Engineer: The target is a DUF4303 domain-containing protein from Erysipelothrix: MTVSKRTAVANFKRDLIDAVTTSVKTLLDSEIDIIFNALALEANLETLEITVSMNTEFDFHRKRRYYERNSEETVSIVDLRYSIRDWNYQAIAVIQPMPDNLYEAYYAKKPESYLELLTNTLLEFEESECFIKIPKDSTFLTLAMGTEETIDASFMRYAALKTKREARLNI

The starting minibinder is: MSALLRRRARRFAALFGMDDAEIVEASSSARPDADGSRRFFSLRLRAPSGGRTLNIAAQQTASGTFIFFLRLPRRR

Analyst: All structures and binding effects here are computed predictions, so experiments might show something different.

Engineer: Is binding impaired by mutating the binder's Phe69 to Leu?

Analyst: No, it's predicted to be preserved. On binder strand 4, Phe69 lies against the target's Thr22, Ser23 and Ala93. The smaller Leu lets go of Ala93 but keeps the others, suggesting the aromatic ring is dispensable. The starting design remains our reference, the best so far.

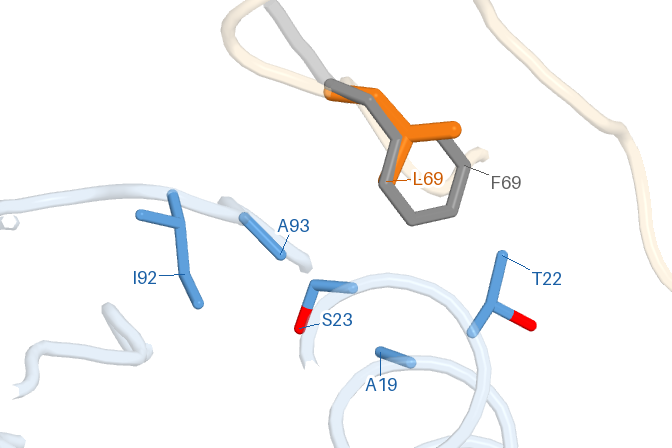
Phe69 to Leu, with the old side chain gray, the new one orange, and target residues including Thr22, Ser23 and Ala93 blue. Dashes in these pictures mark polar contacts in a single prediction; the discussion ignores those that don't recur across predictions.

Engineer: Would Phe12 to Tyr, in binder helix 1, help or hurt the interaction?

Analyst: It's predicted to help greatly. The ring still rests on target Val94, and the added hydroxyl hydrogen-bonds to the target backbone at Ala91 and Ile92. Binder Phe16 also gains contact with Ala91, and binder Leu70 pairs its backbone with Ile92. The hydroxyl probably secures this end of the target strand. This candidate becomes the reference.

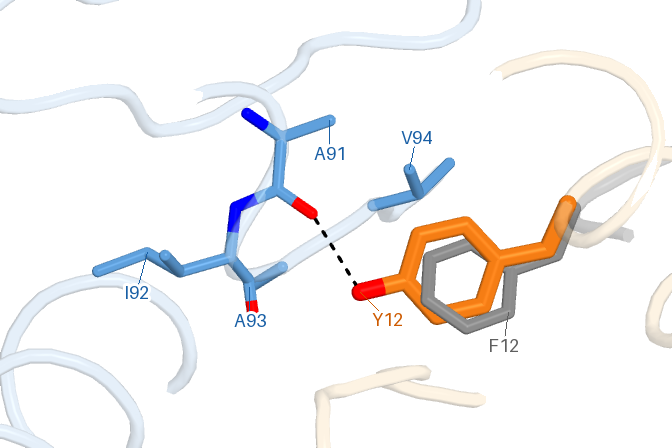
Phe12 to Tyr beside target Ala91, Ile92, Ala93 and Val94.

Engineer: Is binding lower or higher after Phe66 to Leu, on binder strand 4?

Analyst: Neither; predicted binding is essentially the same. Phe66 only grazes target Val94 and Ile95, whereas Leu makes a backbone hydrogen bond with target Gln96 and touches Met98. Binder Thr65 and Ile67 lose some packing, which may offset those gains. The reference stays.

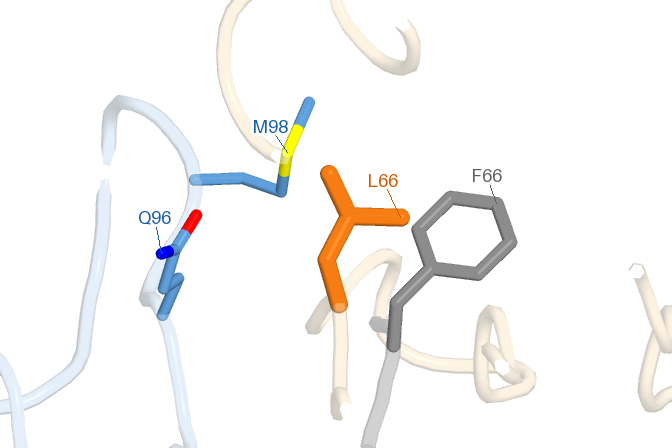
Phe66 to Leu with target Gln96 and Met98.

Engineer: Compared with the reference, does the Leu15 to Glu candidate have improved binding?

Analyst: No, predicted binding declines. Leu15, in binder helix 1, brushes target Thr51 and Ala91, while Glu finds no stable partner. The binder shifts, and its Tyr12 trades the bonds to the target backbone for one to target Glu49. A negative charge may be unwelcome near that acidic residue. Leu stays.

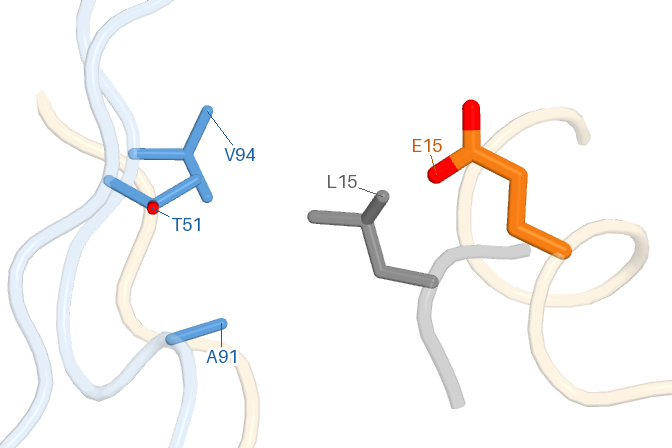
Leu15 to Glu near target Thr51, Ala91 and Val94.

Engineer: I need a binder at least as good as the reference. Does Leu70 to Ile clear that bar?

Analyst: No, it's predicted to fall short. This strand 4 residue keeps its backbone bond with target Ile92 but no longer packs against it, and binder Tyr12 loses its bonds to the target backbone. Ile branches closer to the main chain, which may fit poorly here. Leu is retained.

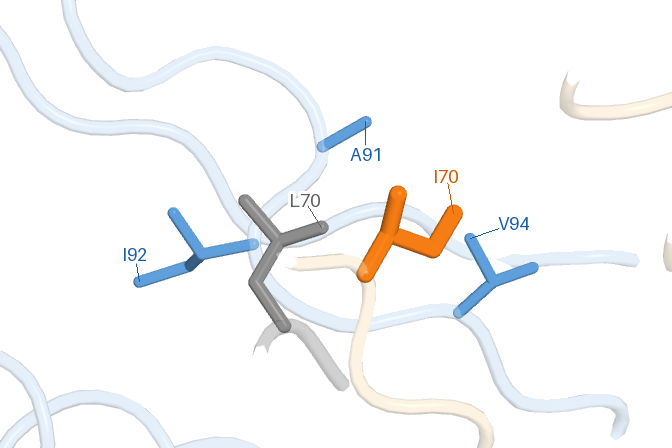
Leu70 to Ile alongside target Ala91, Ile92 and Val94.

Engineer: Is binding impaired by changing binder Phe69 to Thr?

Analyst: Not at all; it's predicted to be enhanced. In the reference, Phe touches target Thr22 and Ala93. Thr touches target Ser23 and Ala93, and binder Thr65 picks up target Asp15. Threonine favors strands and may sit more comfortably beside the target helix. This is the new reference, carrying Tyr12 and Thr69.

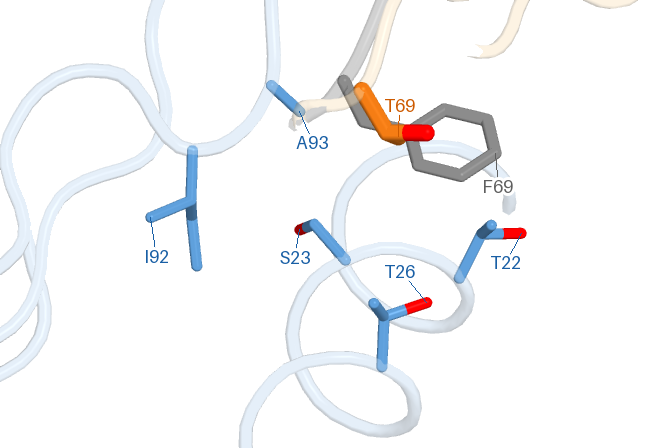
Phe69 to Thr among target Thr22, Ser23, Thr26 and Ala93.

Engineer: Would Ile67 to Val, on the same binder strand, help or hurt?

Analyst: It hurts badly in the prediction. Ile reaches the target's Asp18, Ala19 and Ile95, spanning a helix and a strand. Val, one carbon shorter, no longer reaches Asp18, and binder Thr65 loses target Asp15. The extra carbon seems needed to fill that space, so Ile stays.

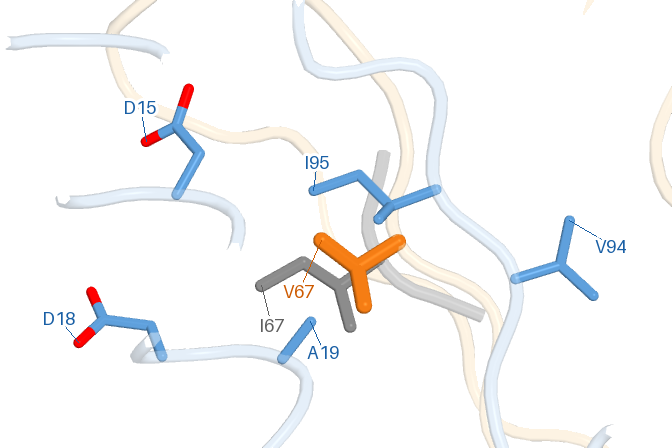
Ile67 to Val with target Asp15, Asp18, Ala19 and Ile95.

Engineer: Is binding lower or higher after Arg75 to Pro, in the binder's tail?

Analyst: Neither; it's modelled as about equal. Arg lies against target Ser30 and Ile32. Pro makes no lasting contact, and binder Leu72 comes off target Leu27, so those contacts appear to bring little net benefit. The reference is unchanged.

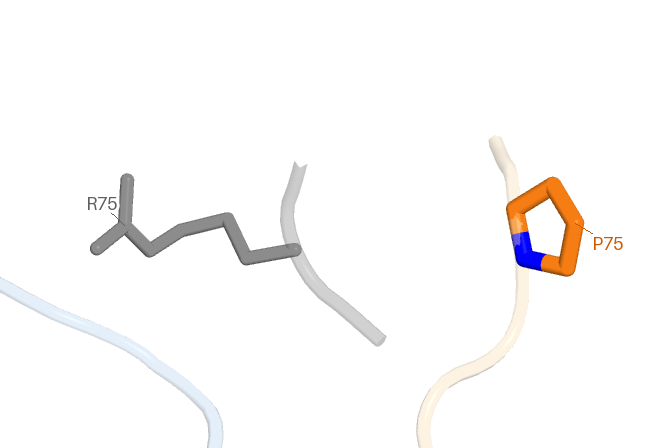
Arg75 to Pro, with the old binder overlaid on the new pose and no target residue near enough to draw.

Engineer: Does the Leu15 to Met candidate bind better than the reference?

Analyst: No, predicted binding is on a par. Flexible, nonpolar Met settles against target Thr51 and Val94, which Leu only skims. The closer contact brings no clear advantage, so the mutation isn't carried forward.

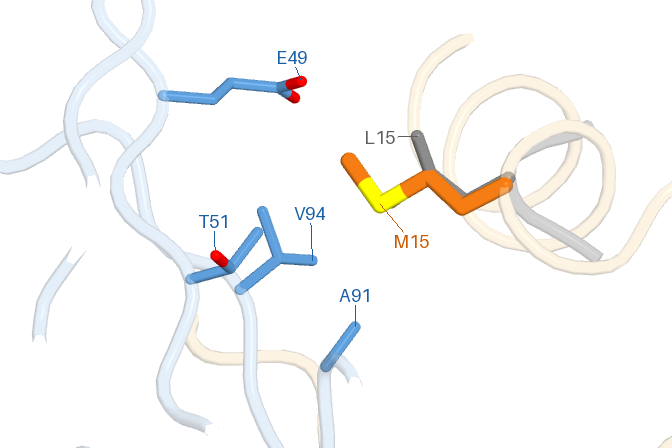
Leu15 to Met near target Glu49, Thr51, Ala91 and Val94.

Engineer: Is a binder with Tyr12 reverted to Phe at least as good as the reference?

Analyst: No, it's predicted to fall far short. Phe still covers target Val94 but cannot hydrogen-bond to the backbone of Ala91 and Ile92. Binder Leu70 also loses its pairing with Ile92. Since the side chains differ only by the hydroxyl, this isolates its importance. Tyr stays.

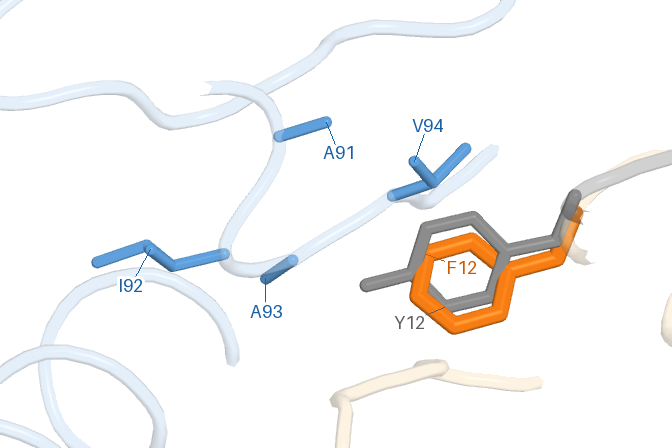
Tyr12 to Phe beside target Ala91, Ile92, Ala93 and Val94.

Engineer: Is binding impaired by taking binder Thr69 to Ser?

Analyst: Yes, it's predicted to be impaired. Thr nestles against target Ser23 and Ala93, while Ser, lacking the methyl group, only grazes Ile92 and Ala93. Neighboring binder Leu70 loses its hold on target Ile92. The methyl plausibly supplies packing and steadies the strand, and the reference keeps Thr.

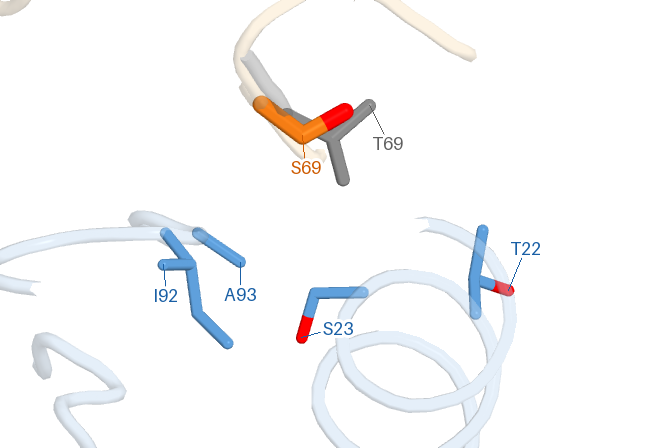
Thr69 to Ser with target Thr22, Ser23, Ile92 and Ala93.

Engineer: Would Ser63 to His, in a binder loop, help or hurt?

Analyst: Neither, really, according to the prediction. Ser touches target Asn11 and hydrogen-bonds to Asp15. His adds hydrogen bonds to target Asn11 and Arg14, but binder Thr65 loses its contacts with target Asp15 and Gln96. The changes may cancel, and Ser remains.

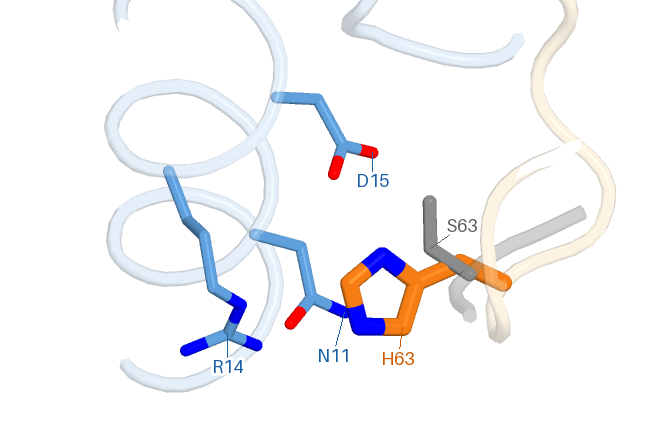
Ser63 to His near target Asn11, Arg14 and Asp15.

Engineer: Is binding lower or higher after Leu72 to Ala, in the binder's tail?

Analyst: Neither; it's expected to be much the same. Leu leans on target Leu27 and Ser30, while Ala makes no consistent contact. Binder Leu70 also loses its pairing with target Ile92. The contacts don't explain why these losses are tolerated. The reference stands.

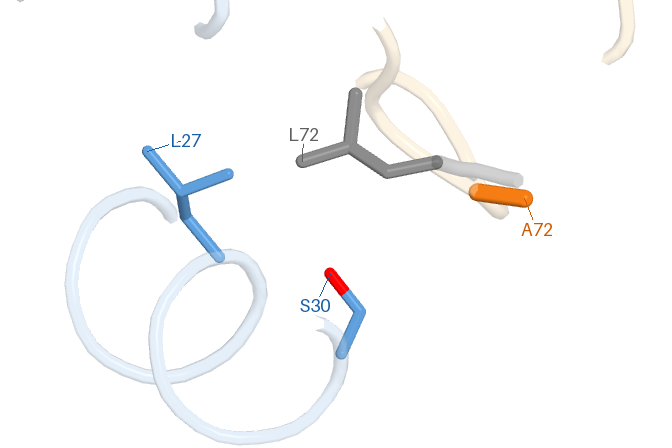
Leu72 to Ala beside target Leu27 and Ser30.

Engineer: Against the reference, does the Arg11 to Ile candidate show improved binding?

Analyst: No, predicted binding declines sharply. From binder helix 1, Arg lies along target Glu49 and forms a salt bridge with it. Short, uncharged Ile hardly reaches that residue. With no other contact changes apparent, the lost charge pairing is the likely cause. Arg stays.

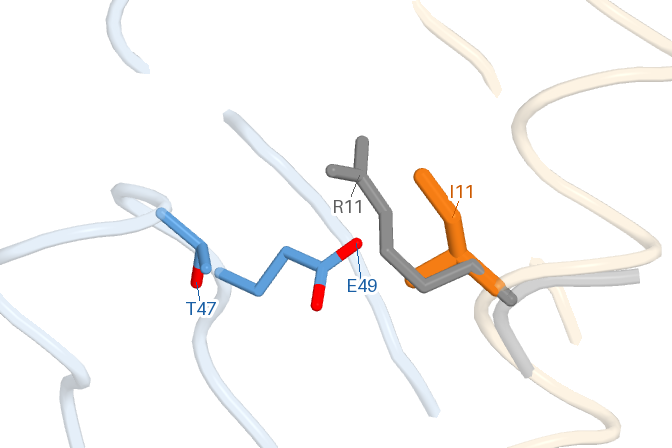
Arg11 to Ile with target Thr47 and Glu49.

Engineer: Does a binder with Tyr12 to Arg meet the standard of the reference?

Analyst: No, it's predicted to fall far below it. Tyr bonds to the target backbone at Ala91 and Ile92 while resting on Ala91 and Val94. The Arg candidate can't be placed reliably on the target, so its contacts are unknown. A flexible, charged chain presumably can't replace a rigid ring tipped with a hydroxyl. Tyr is kept.

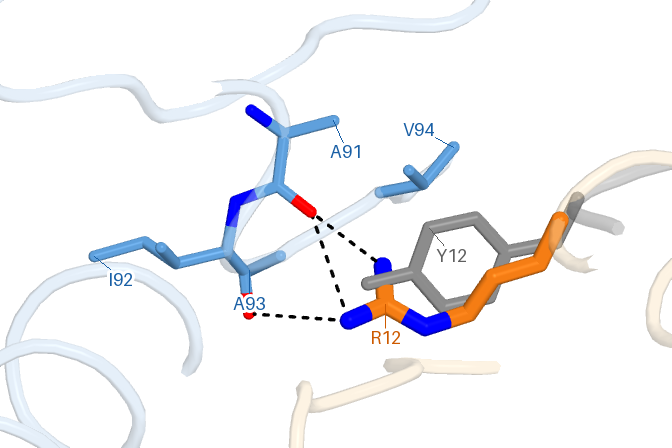
Tyr12 to Arg with target Ala91, Ile92, Ala93 and Val94.

Engineer: Is binding impaired by mutating binder Arg75 to Ala?

Analyst: Not at all; modelled binding is enhanced. Ala keeps the contacts with target Ser30 and Ile32, adds Glu31, and forms a backbone hydrogen bond with Asp29. A small residue may let the tail lie closer, where Pro is more constrained and has no backbone NH. Distant contacts change too, with binder Leu4 meeting target Met98, so the cause may not be wholly local. This candidate becomes the reference.

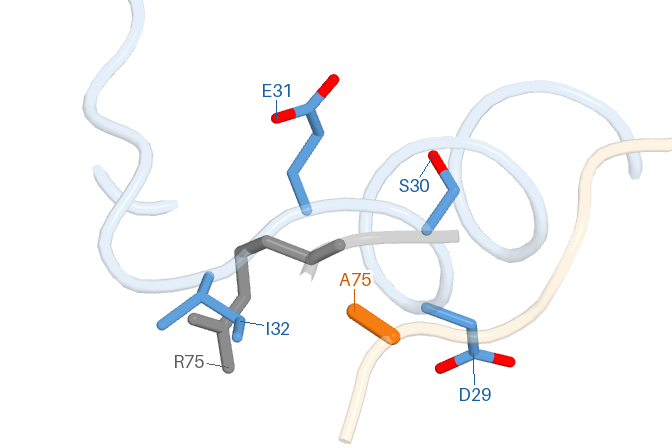
Arg75 to Ala near target Asp29, Ser30, Glu31 and Ile32, with the old binder overlaid on the new pose.

Engineer: Would Phe68 to Leu, on binder strand 4, help or hurt?

Analyst: Neither, in the prediction. Leu gives up the ring's packing against target Val94 and Gln96 but keeps the backbone bond with Val94, while contacts from binder helix 1 rearrange. Backbone pairing may matter more than the ring here. The reference keeps Phe.

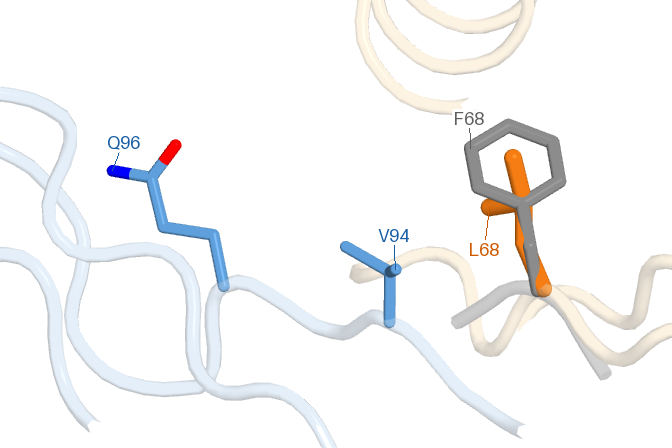
Phe68 to Leu alongside target Val94 and Gln96.

Engineer: Which design is best overall?

Analyst: The one carrying Phe12 to Tyr, Phe69 to Thr and Arg75 to Ala. It's predicted to bind far better than the start, and its interface is modelled with confidence: MSALLRRRARRYAALFGMDDAEIVEASSSARPDADGSRRFFSLRLRAPSGGRTLNIAAQQTASGTFIFTLRLPRAR

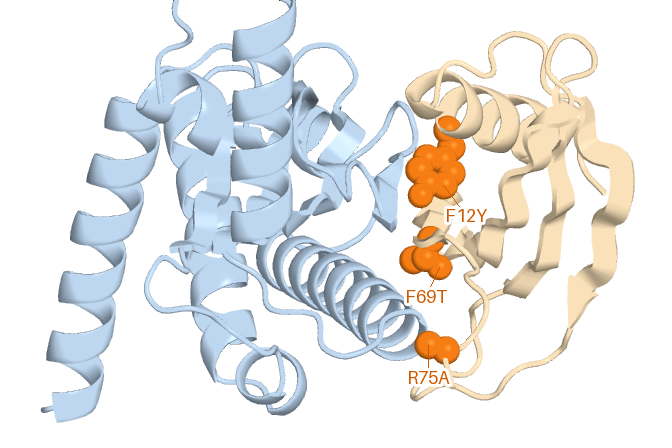
The final complex, with the target pale blue, the binder pale orange, and side chains that differ from the start as orange spheres.

Engineer: What does this target want from a binder?

Analyst: The predictions favor a strand that pairs with the target's own, with binder residues 66, 68 and 70 bonding to the backbone of target Gln96, Val94 and Ile92. Along that binder strand, small differences in shape matter. Position 67 prefers Ile for its reach, 69 the compact, branched Thr, and 70 Leu over Ile.

From the binder's helix, they favor Tyr12, whose hydroxyl bonds to the target backbone, and a positive Arg11 opposite target Glu49. Binder position 15 accepts nonpolar Leu or Met, and the tail does best with small Ala at 75. The mutations at binder positions 63, 66, 68 and 72 make little difference, even when they add contacts.

The predictions argue most strongly against replacing the binder's Tyr12, removing its Arg11 salt bridge or shortening its Ile67. They also disfavor Glu at 15 and trimming Thr69 to Ser.